Fitting a nanobody to a helical surface of MbtB

How does a binder cover a surface where oily side chains lie right beside arginines and lysine? Nonpolar groups gain from being buried, while charged groups pay for losing their water. This is the problem posed by a mostly helical site on phenyloxazoline synthase MbtB, from Actinomycetes.

The target sequence, possibly a single domain of the enzyme, is: MDKSPNPTEQDLRETLAPLLGIDPAEIDPDANLVVLGLSSLEIMRLISRWRKSGVPAQFDALVAAPTLNGWIAHFAAVTGAPAVESGTGR

The starting nanobody is: EVQLVESGGGLVQPGGSLTLSCAASGFLSSLDLVAWYRQAPGKKRELVAGIESDGDAQYMDSVKGRFTISRDNAKNSVYLQMNSLRAEDTAVYYCAAYRDGYPGLEYWGQGTLVTVSS

This is the structural model for those sequences.
């Protein structure tokens, strides 16, 4: 188990930025990605990619909480991996 | 070089049912996602439902509970079962297939008309 299959926040920013037409650093982690312009087709295609890498993301869950933070939480839930730890350092 | 052929469209009464088919020439198993879209006159094409290569299905809220997408490996085909049809479901229905890999290839059918009219 060398590496989690889950996309990191930075991975998501780099994947989504070209689809949204903005810089990766400009995506607010709590902003609604659908309001920012992400289409349902783009979400389904991302799900296809993530499933191939071992992350069985669910469309209904992603659109219910369509933010970077919401998606990261969903990936942890569907893979059984812990969410990214924060506040304690290493 | 991959062709998708939709069939099964037609005229149906409100509350009726219809099954659409999407047959791929060649290799459906190499395609990661098959999706159905529809386009009503004067409206933008909209996603309806999708099915992953492992059979997992996804539906837009407007059709959830009424439409079912499925695949038949023996026939190299994907189906859309449409129940409880309403006038708002009237549209040309298209299937599209995608390889969510590298490169991102996509293939489209020519569409099949579904008319729901009393």
């Amino acid at each position: 188990m060398d590496k989690s299959p889950n996309p990191t926040e930075q991975d998501l920013r780099e994947t989504l930025a070209p689809l949204l037409g903005i810089d990766p650093a400009e995506i607010d982690p709590d902003a609604n990605l659908v309001v920012l312009g992400l289409s349902s087709l783009e979400i389904m295609r991302l799900i296809s990619r993530w499933r191939k890498s071992g992350v069985p993301a669910q469309f209904d869950a992603l659109v219910a909480a369509p933010t970077l933070n919401g998606w990261i939480a969903h990936f942890a839930a569907v893979t059984g991996a812990p969410a990214v730890e924060s506040g304690t350092g290493r | 070089e991959v062709q998708l052929v939709e069939s099964g469209g037609g005229l149906v009464q409100p509350g009726g049912s219809l099954t659409l088919s999407c047959a791929a020439s060649g290799f459906l198993s190499s395609l990661d996602l098959v999706a159905w879209y529809r386009q009503a006159p004067g409206k933008k094409r909209e996603l309806v439902a999708g099915i992953e290569s492992d059979g997992d299905a996804q539906y837009m809220d407007s059709v959830k509970g009424r439409f079912t997408i499925s695949r038949d490996n023996a026939k190299n085909s994907v189906y859309l079962q449409m129940n409880s049809l309403r006038a708002e479901d009237t549209a040309v229905y298209y299937c599209a297939a995608y390889r969510d890999g590298y490169p991102g290839l996509e293939y489209w059918g020519q569409g099949t008309l579904v008319t729901v009219s009393s």

All structures and binding changes here are computational predictions, not observations. Numbering is sequential along each chain and follows no antibody scheme. Every mutation is in the binder, and each variant is compared with the reference, the best design so far.

Think of Asp54Tyr with Gln58Ile as a predicted downgrade to binding. In the binder's CDR2 loop, Asp54 forms a salt bridge with target Arg51, and Gln58 lies against target Met44 and Phe59. Tyrosine gives up the charge, but the variant cannot be placed reliably, and neither mutation can be singled out.

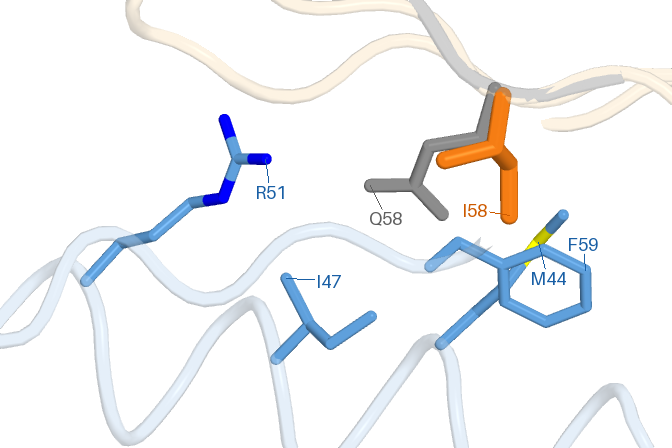
Gln58Ile is overlaid on the reference pose, with the old side chain gray, the new one orange, and target Met44, Ile47, Arg51 and Phe59 blue. These views use one predicted model apiece and draw its polar contacts as dashes; the text counts only contacts that most of the models share.

Our model estimates that Asp54Gly with Tyr98Trp diminishes binding. Glycine removes the same acid, while tryptophan enlarges a CDR3 ring that rests on target Leu41 and Arg45. Either could be costly, and the new geometry is uncertain.

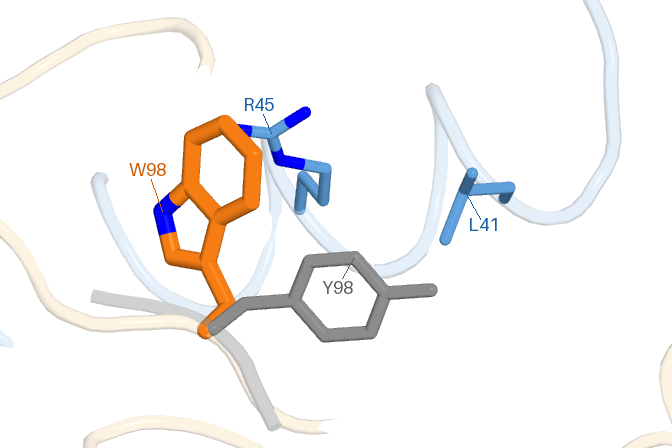
Tyr98Trp is overlaid on the reference pose beside target Leu41 and Arg45.

Once Asp32Arg and Asp100Ser are introduced, the predicted interaction weakens. Binder Asp32, in CDR1, pairs with target Lys52, which Asp100 in CDR3 only grazes. No dependable pose emerges, but an arginine facing that lysine would plausibly be repelled.

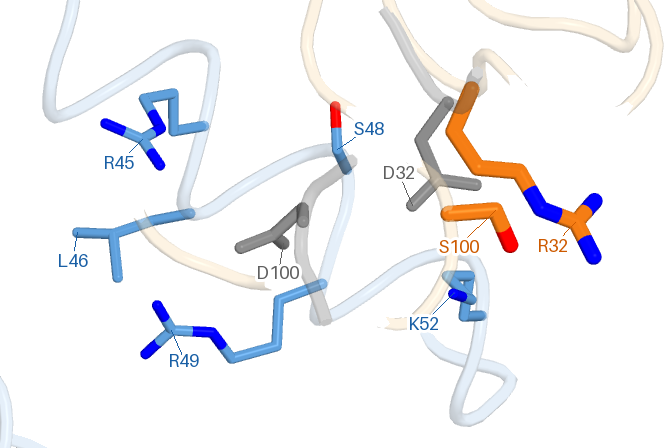
Asp32Arg and Asp100Ser are overlaid on the reference pose near target Arg45, Arg49 and Lys52.

It would seem that Glu52Thr leaves predicted affinity higher. In CDR2, threonine gives up glutamate's hydrogen bond to target Ser48 but still touches Ser48 and Arg51. Meanwhile the backbone of binder Asp32 gains a hydrogen bond to Ser48, and binder Leu47 and Asp54 settle against target Leu41 and Arg51, respectively. The shorter side chain may let the surfaces fit more closely. This variant becomes the reference.

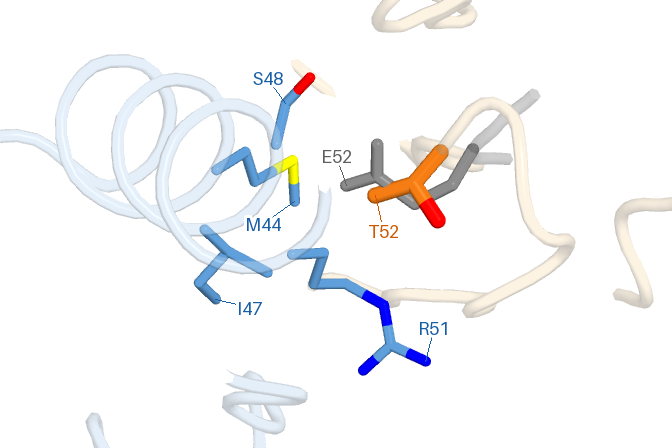
Glu52Thr is shown with target Met44, Ile47, Ser48 and Arg51.

Applied together, Asp56Glu and Asp100Glu are predicted to be beneficial for binding. Each keeps its charge and grows by a methylene group. Binder residue 56, in CDR2, retains its salt bridge with target Arg51, while residue 100 switches from target Arg49, its partner in the current reference, to Arg45. Extra reach may help, though the individual effects are unresolved. Both are carried forward.

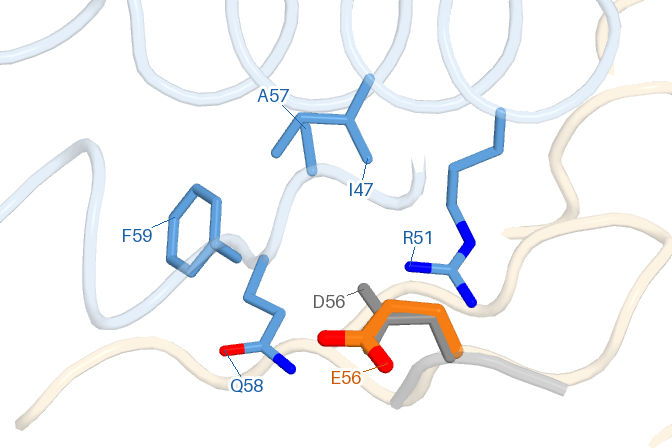
Asp56Glu is shown with target Ile47, Arg51 and Phe59.

Predicted binding, given Asp32Thr and Tyr59Ala, drops sharply. Threonine cannot replace the salt bridge from binder Asp32 to target Lys52. Binder Tyr59, in CDR2, only brushes target Phe59, but its ring might support the nanobody's own structure. Without a trustworthy pose, both explanations remain open.

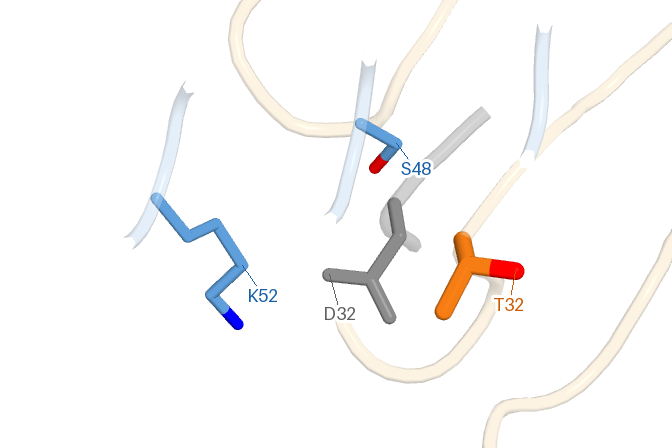
Asp32Thr is shown with target Ser48 and Lys52.

Think of Gln58Met as an upgrade to modelled binding. Methionine keeps glutamine's contacts with target Met44 and Phe59 and also reaches Ile47. Replacing a polar amide with a flexible, nonpolar thioether probably suits this oily patch. Met58 joins the reference.

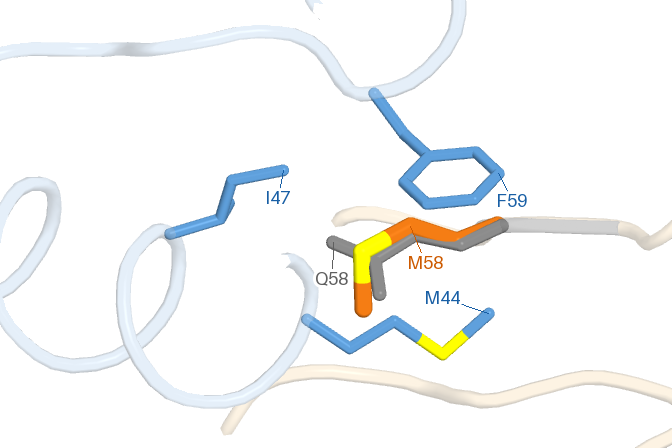
Gln58Met is shown with target Met44, Ile47 and Phe59.

Our model estimates that Met58Leu greatly diminishes binding. Leucine still meets target Met44 and Phe59 but loses Ile47. Since both side chains are hydrophobic, the likely difference is shape: the unbranched methionine extends where the forked leucine does not.

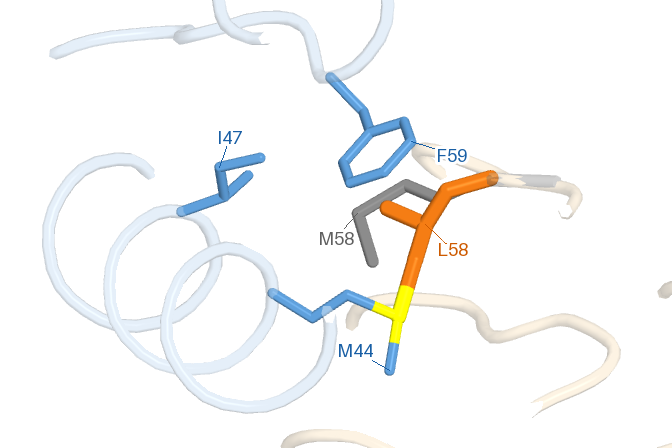
Met58Leu is shown with target Met44, Ile47 and Phe59.

Once Ala57Thr is introduced, the computed interaction weakens. Neither residue at this CDR2 position keeps steady contact with the target, so the contacts do not explain the loss.

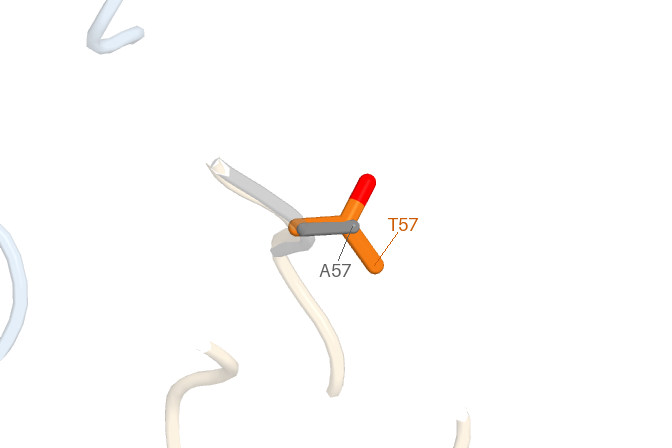
Ala57Thr is shown with no target residue close enough to draw.

It would seem that Glu56Asp with Met58Ala leaves predicted affinity far lower. The pair shortens the acid facing target Arg51 and removes most of the side chain covering target Met44, Ile47 and Phe59. Lost reach may matter at either position, though the model settles on no clear arrangement.

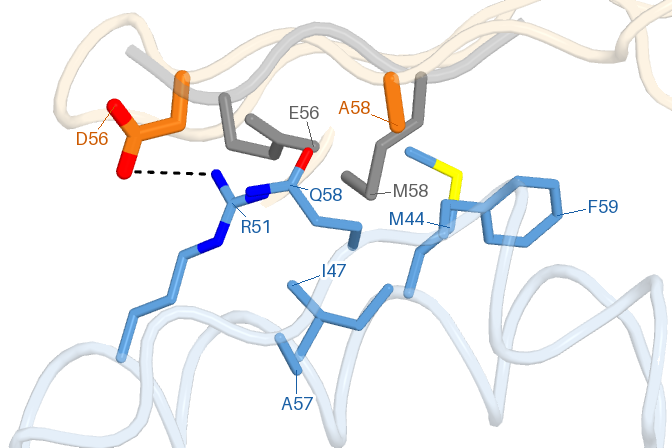
Glu56Asp and Met58Ala are shown with target Met44, Ile47, Arg51 and Phe59.

Applied alone, Met58Val is predicted to be strongly detrimental to binding. Valine is short and branches next to the backbone, so it probably cannot span target Met44, Ile47 and Phe59 as methionine does. The pose is too uncertain to confirm this.

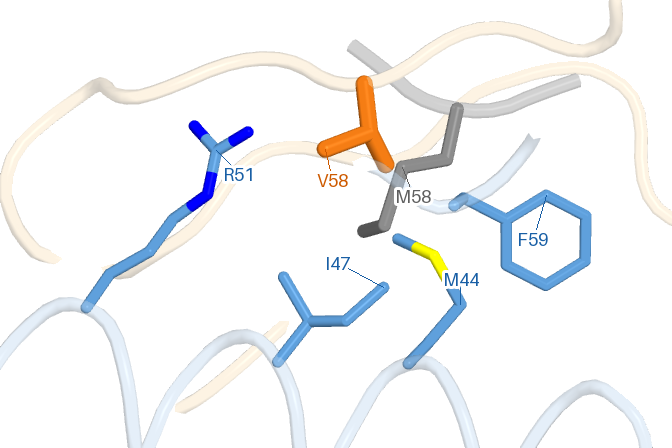
Met58Val is shown with target Met44, Ile47, Arg51 and Phe59.

Modelled binding, given Tyr102Ser, stays about level. This CDR3 tyrosine only skims target Arg45, and serine makes no lasting contact, suggesting that the ring contributes little. The reference keeps Tyr102.

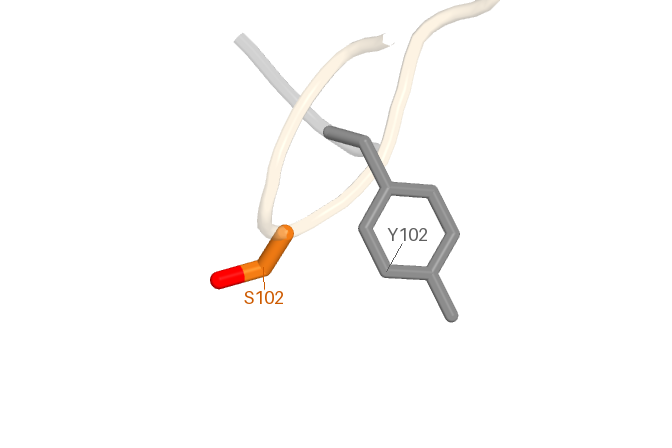
Tyr102Ser is shown with no target residue within drawing range.

Think of Asp32Ala with Leu33Phe, both in CDR1, as a predicted downgrade. Binder residue 32 loses its salt bridge to target Lys52 and its backbone hydrogen bond to Ser48. Phenylalanine keeps leucine's contacts with target Met44 and Arg45 and adds Ser48, while binder Tyr37 gains contact with target Leu41. However, binder Asp54 no longer lies against target Arg51, and Glu100 loses the bridge it makes in this reference, to target Arg49. The added packing apparently cannot offset these losses.

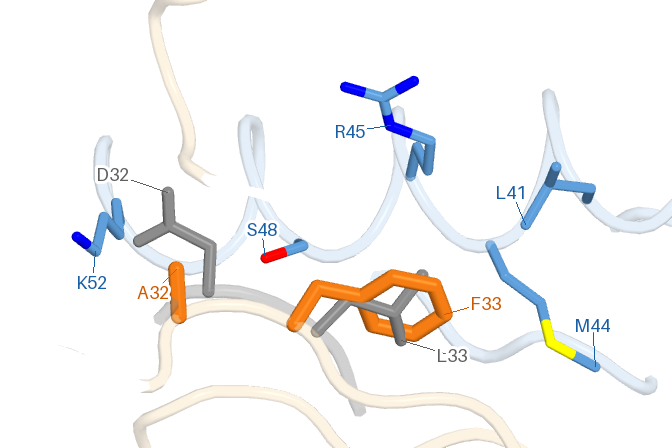
Asp32Ala and Leu33Phe are shown with target Met44, Arg45, Ser48 and Lys52.

Our model estimates that Val34Thr with Met58Ala diminishes binding. Binder position 34, in CDR1, has no stable target contact before or after. Ala58 touches target Met44 and Phe59 but misses Ile47. Binder Glu56 gains a hydrogen bond to the backbone of target Phe59, and binder Met60 leans on that same residue. The result fits a role for the Ile47 contact, although Val34Thr may also matter.

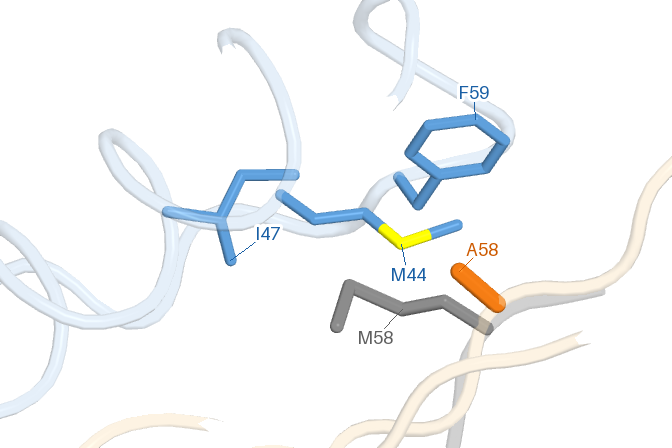
Met58Ala is shown with target Met44, Ile47 and Phe59.

Once Asp54Phe is introduced, the predicted interaction weakens. The ring lies against target Arg51 and Lys52, but the salt bridge to Arg51 is gone. Aromatic rings can interact favorably with cations, yet here that seems a poor substitute for an opposite charge.

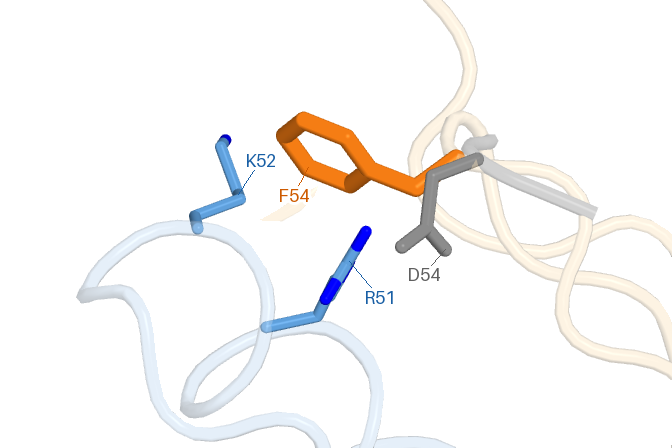
Asp54Phe is shown with target Arg51 and Lys52.

It would seem that Asp54Leu leaves computed affinity lower. Leucine likewise touches target Arg51 and Lys52 without forming a salt bridge. When an aromatic and an aliphatic replacement both fall short, the missing charge is the simplest explanation.

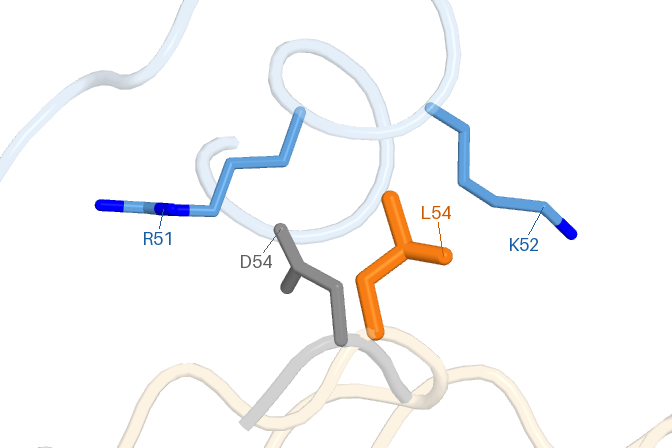
Asp54Leu is shown with target Arg51 and Lys52.

Applied to this binder, Leu33Asp is predicted to be severely detrimental to binding. Aspartate gains a salt bridge with target Arg45 but abandons Met44, and the pose shifts. Binder Asp32 loses its bonds to target Ser48 and Lys52. In the binder's framework, Leu47 trades target Leu41 for Phe59, while Tyr37 and Met60 pick up target Ser40 and Phe59, respectively. An attractive local charge pair thus seems to cost the wider fit.

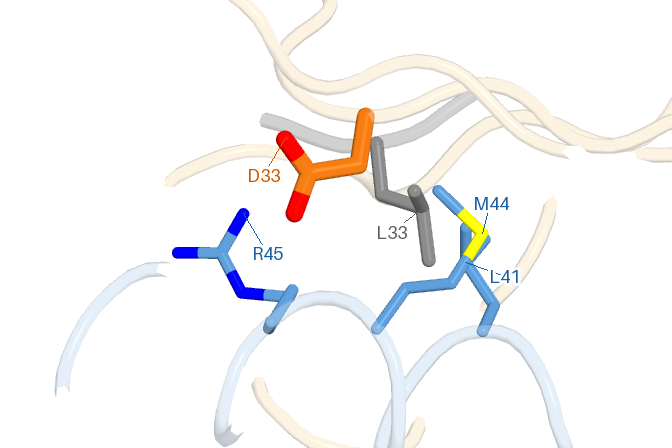
Leu33Asp is shown near target Leu41, Met44 and Arg45, with the reference binder overlaid on the new pose.

Expected binding, given Asp54Gly and Glu100Arg, drops steeply. The mutations remove the acids paired with target Arg51 and Arg49 and bring a positive charge toward a basic surface. Lost attraction and new repulsion are plausible causes, though no reliable pose is available.

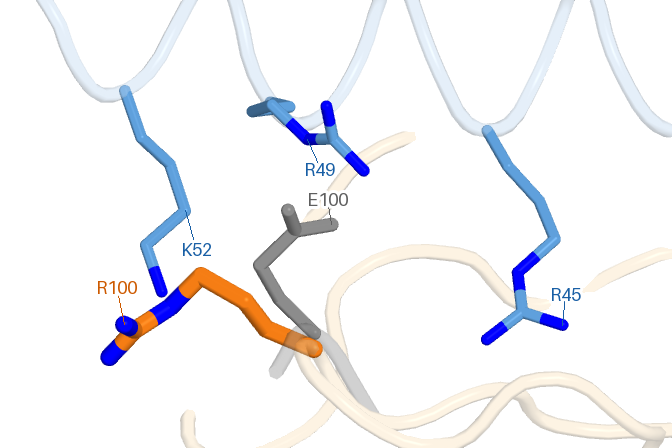
Glu100Arg is overlaid on the reference pose near target Arg45, Arg49 and Lys52.

Think of Leu33Tyr as a large downgrade to predicted binding. Leucine fits against target Met44 and Arg45, where a bigger ring with a polar hydroxyl may be hard to accommodate. The model cannot place this variant with confidence.

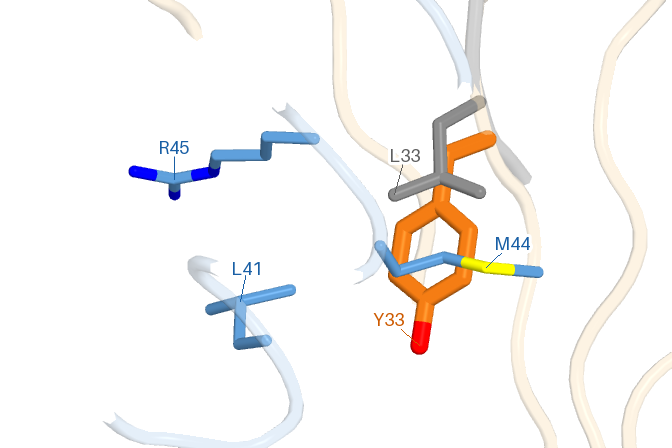
Leu33Tyr is shown with target Leu41, Met44 and Arg45.

The best design overall carries Glu52Thr, Asp56Glu, Gln58Met and Asp100Glu. It is predicted to bind far better than the starting nanobody, and its interface is modelled with confidence.

Its sequence is: EVQLVESGGGLVQPGGSLTLSCAASGFLSSLDLVAWYRQAPGKKRELVAGITSDGEAMYMDSVKGRFTISRDNAKNSVYLQMNSLRAEDTAVYYCAAYREGYPGLEYWGQGTLVTVSS

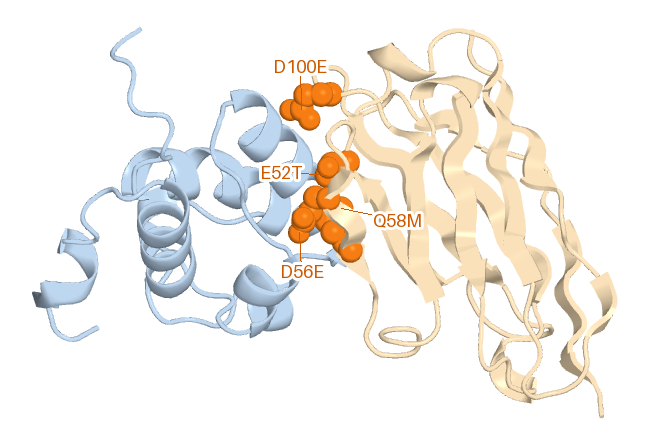
The final complex shows the target in pale blue and the binder in pale orange, with side chains that differ from the start as orange spheres.

For this target, the predictions favor closely fitted nonpolar side chains flanked by acids. Binder position 58 does best with a long, unbranched methionine across target Met44, Ile47 and Phe59, and position 33 with leucine against Met44 and Arg45. Binder Leu47, Met60 and Tyr98 extend the packing around target Ser40 and Leu41, though no variant tests them. At binder position 52, compact threonine is preferred to glutamate beside target Ser48.

The favored charge pattern sets binder Asp32 against target Lys52, Asp54 and Glu56 against Arg51, and Glu100 against Arg49, with an untested bridge from binder Lys64 to target Asp60. The backbones of binder Asp32 and Pro103 add hydrogen bonds to target Ser48 and Arg45, respectively. The predictions argue against removing or reversing the acids at 32 and 54, shortening or branching residue 58, and putting aspartate or tyrosine at 33.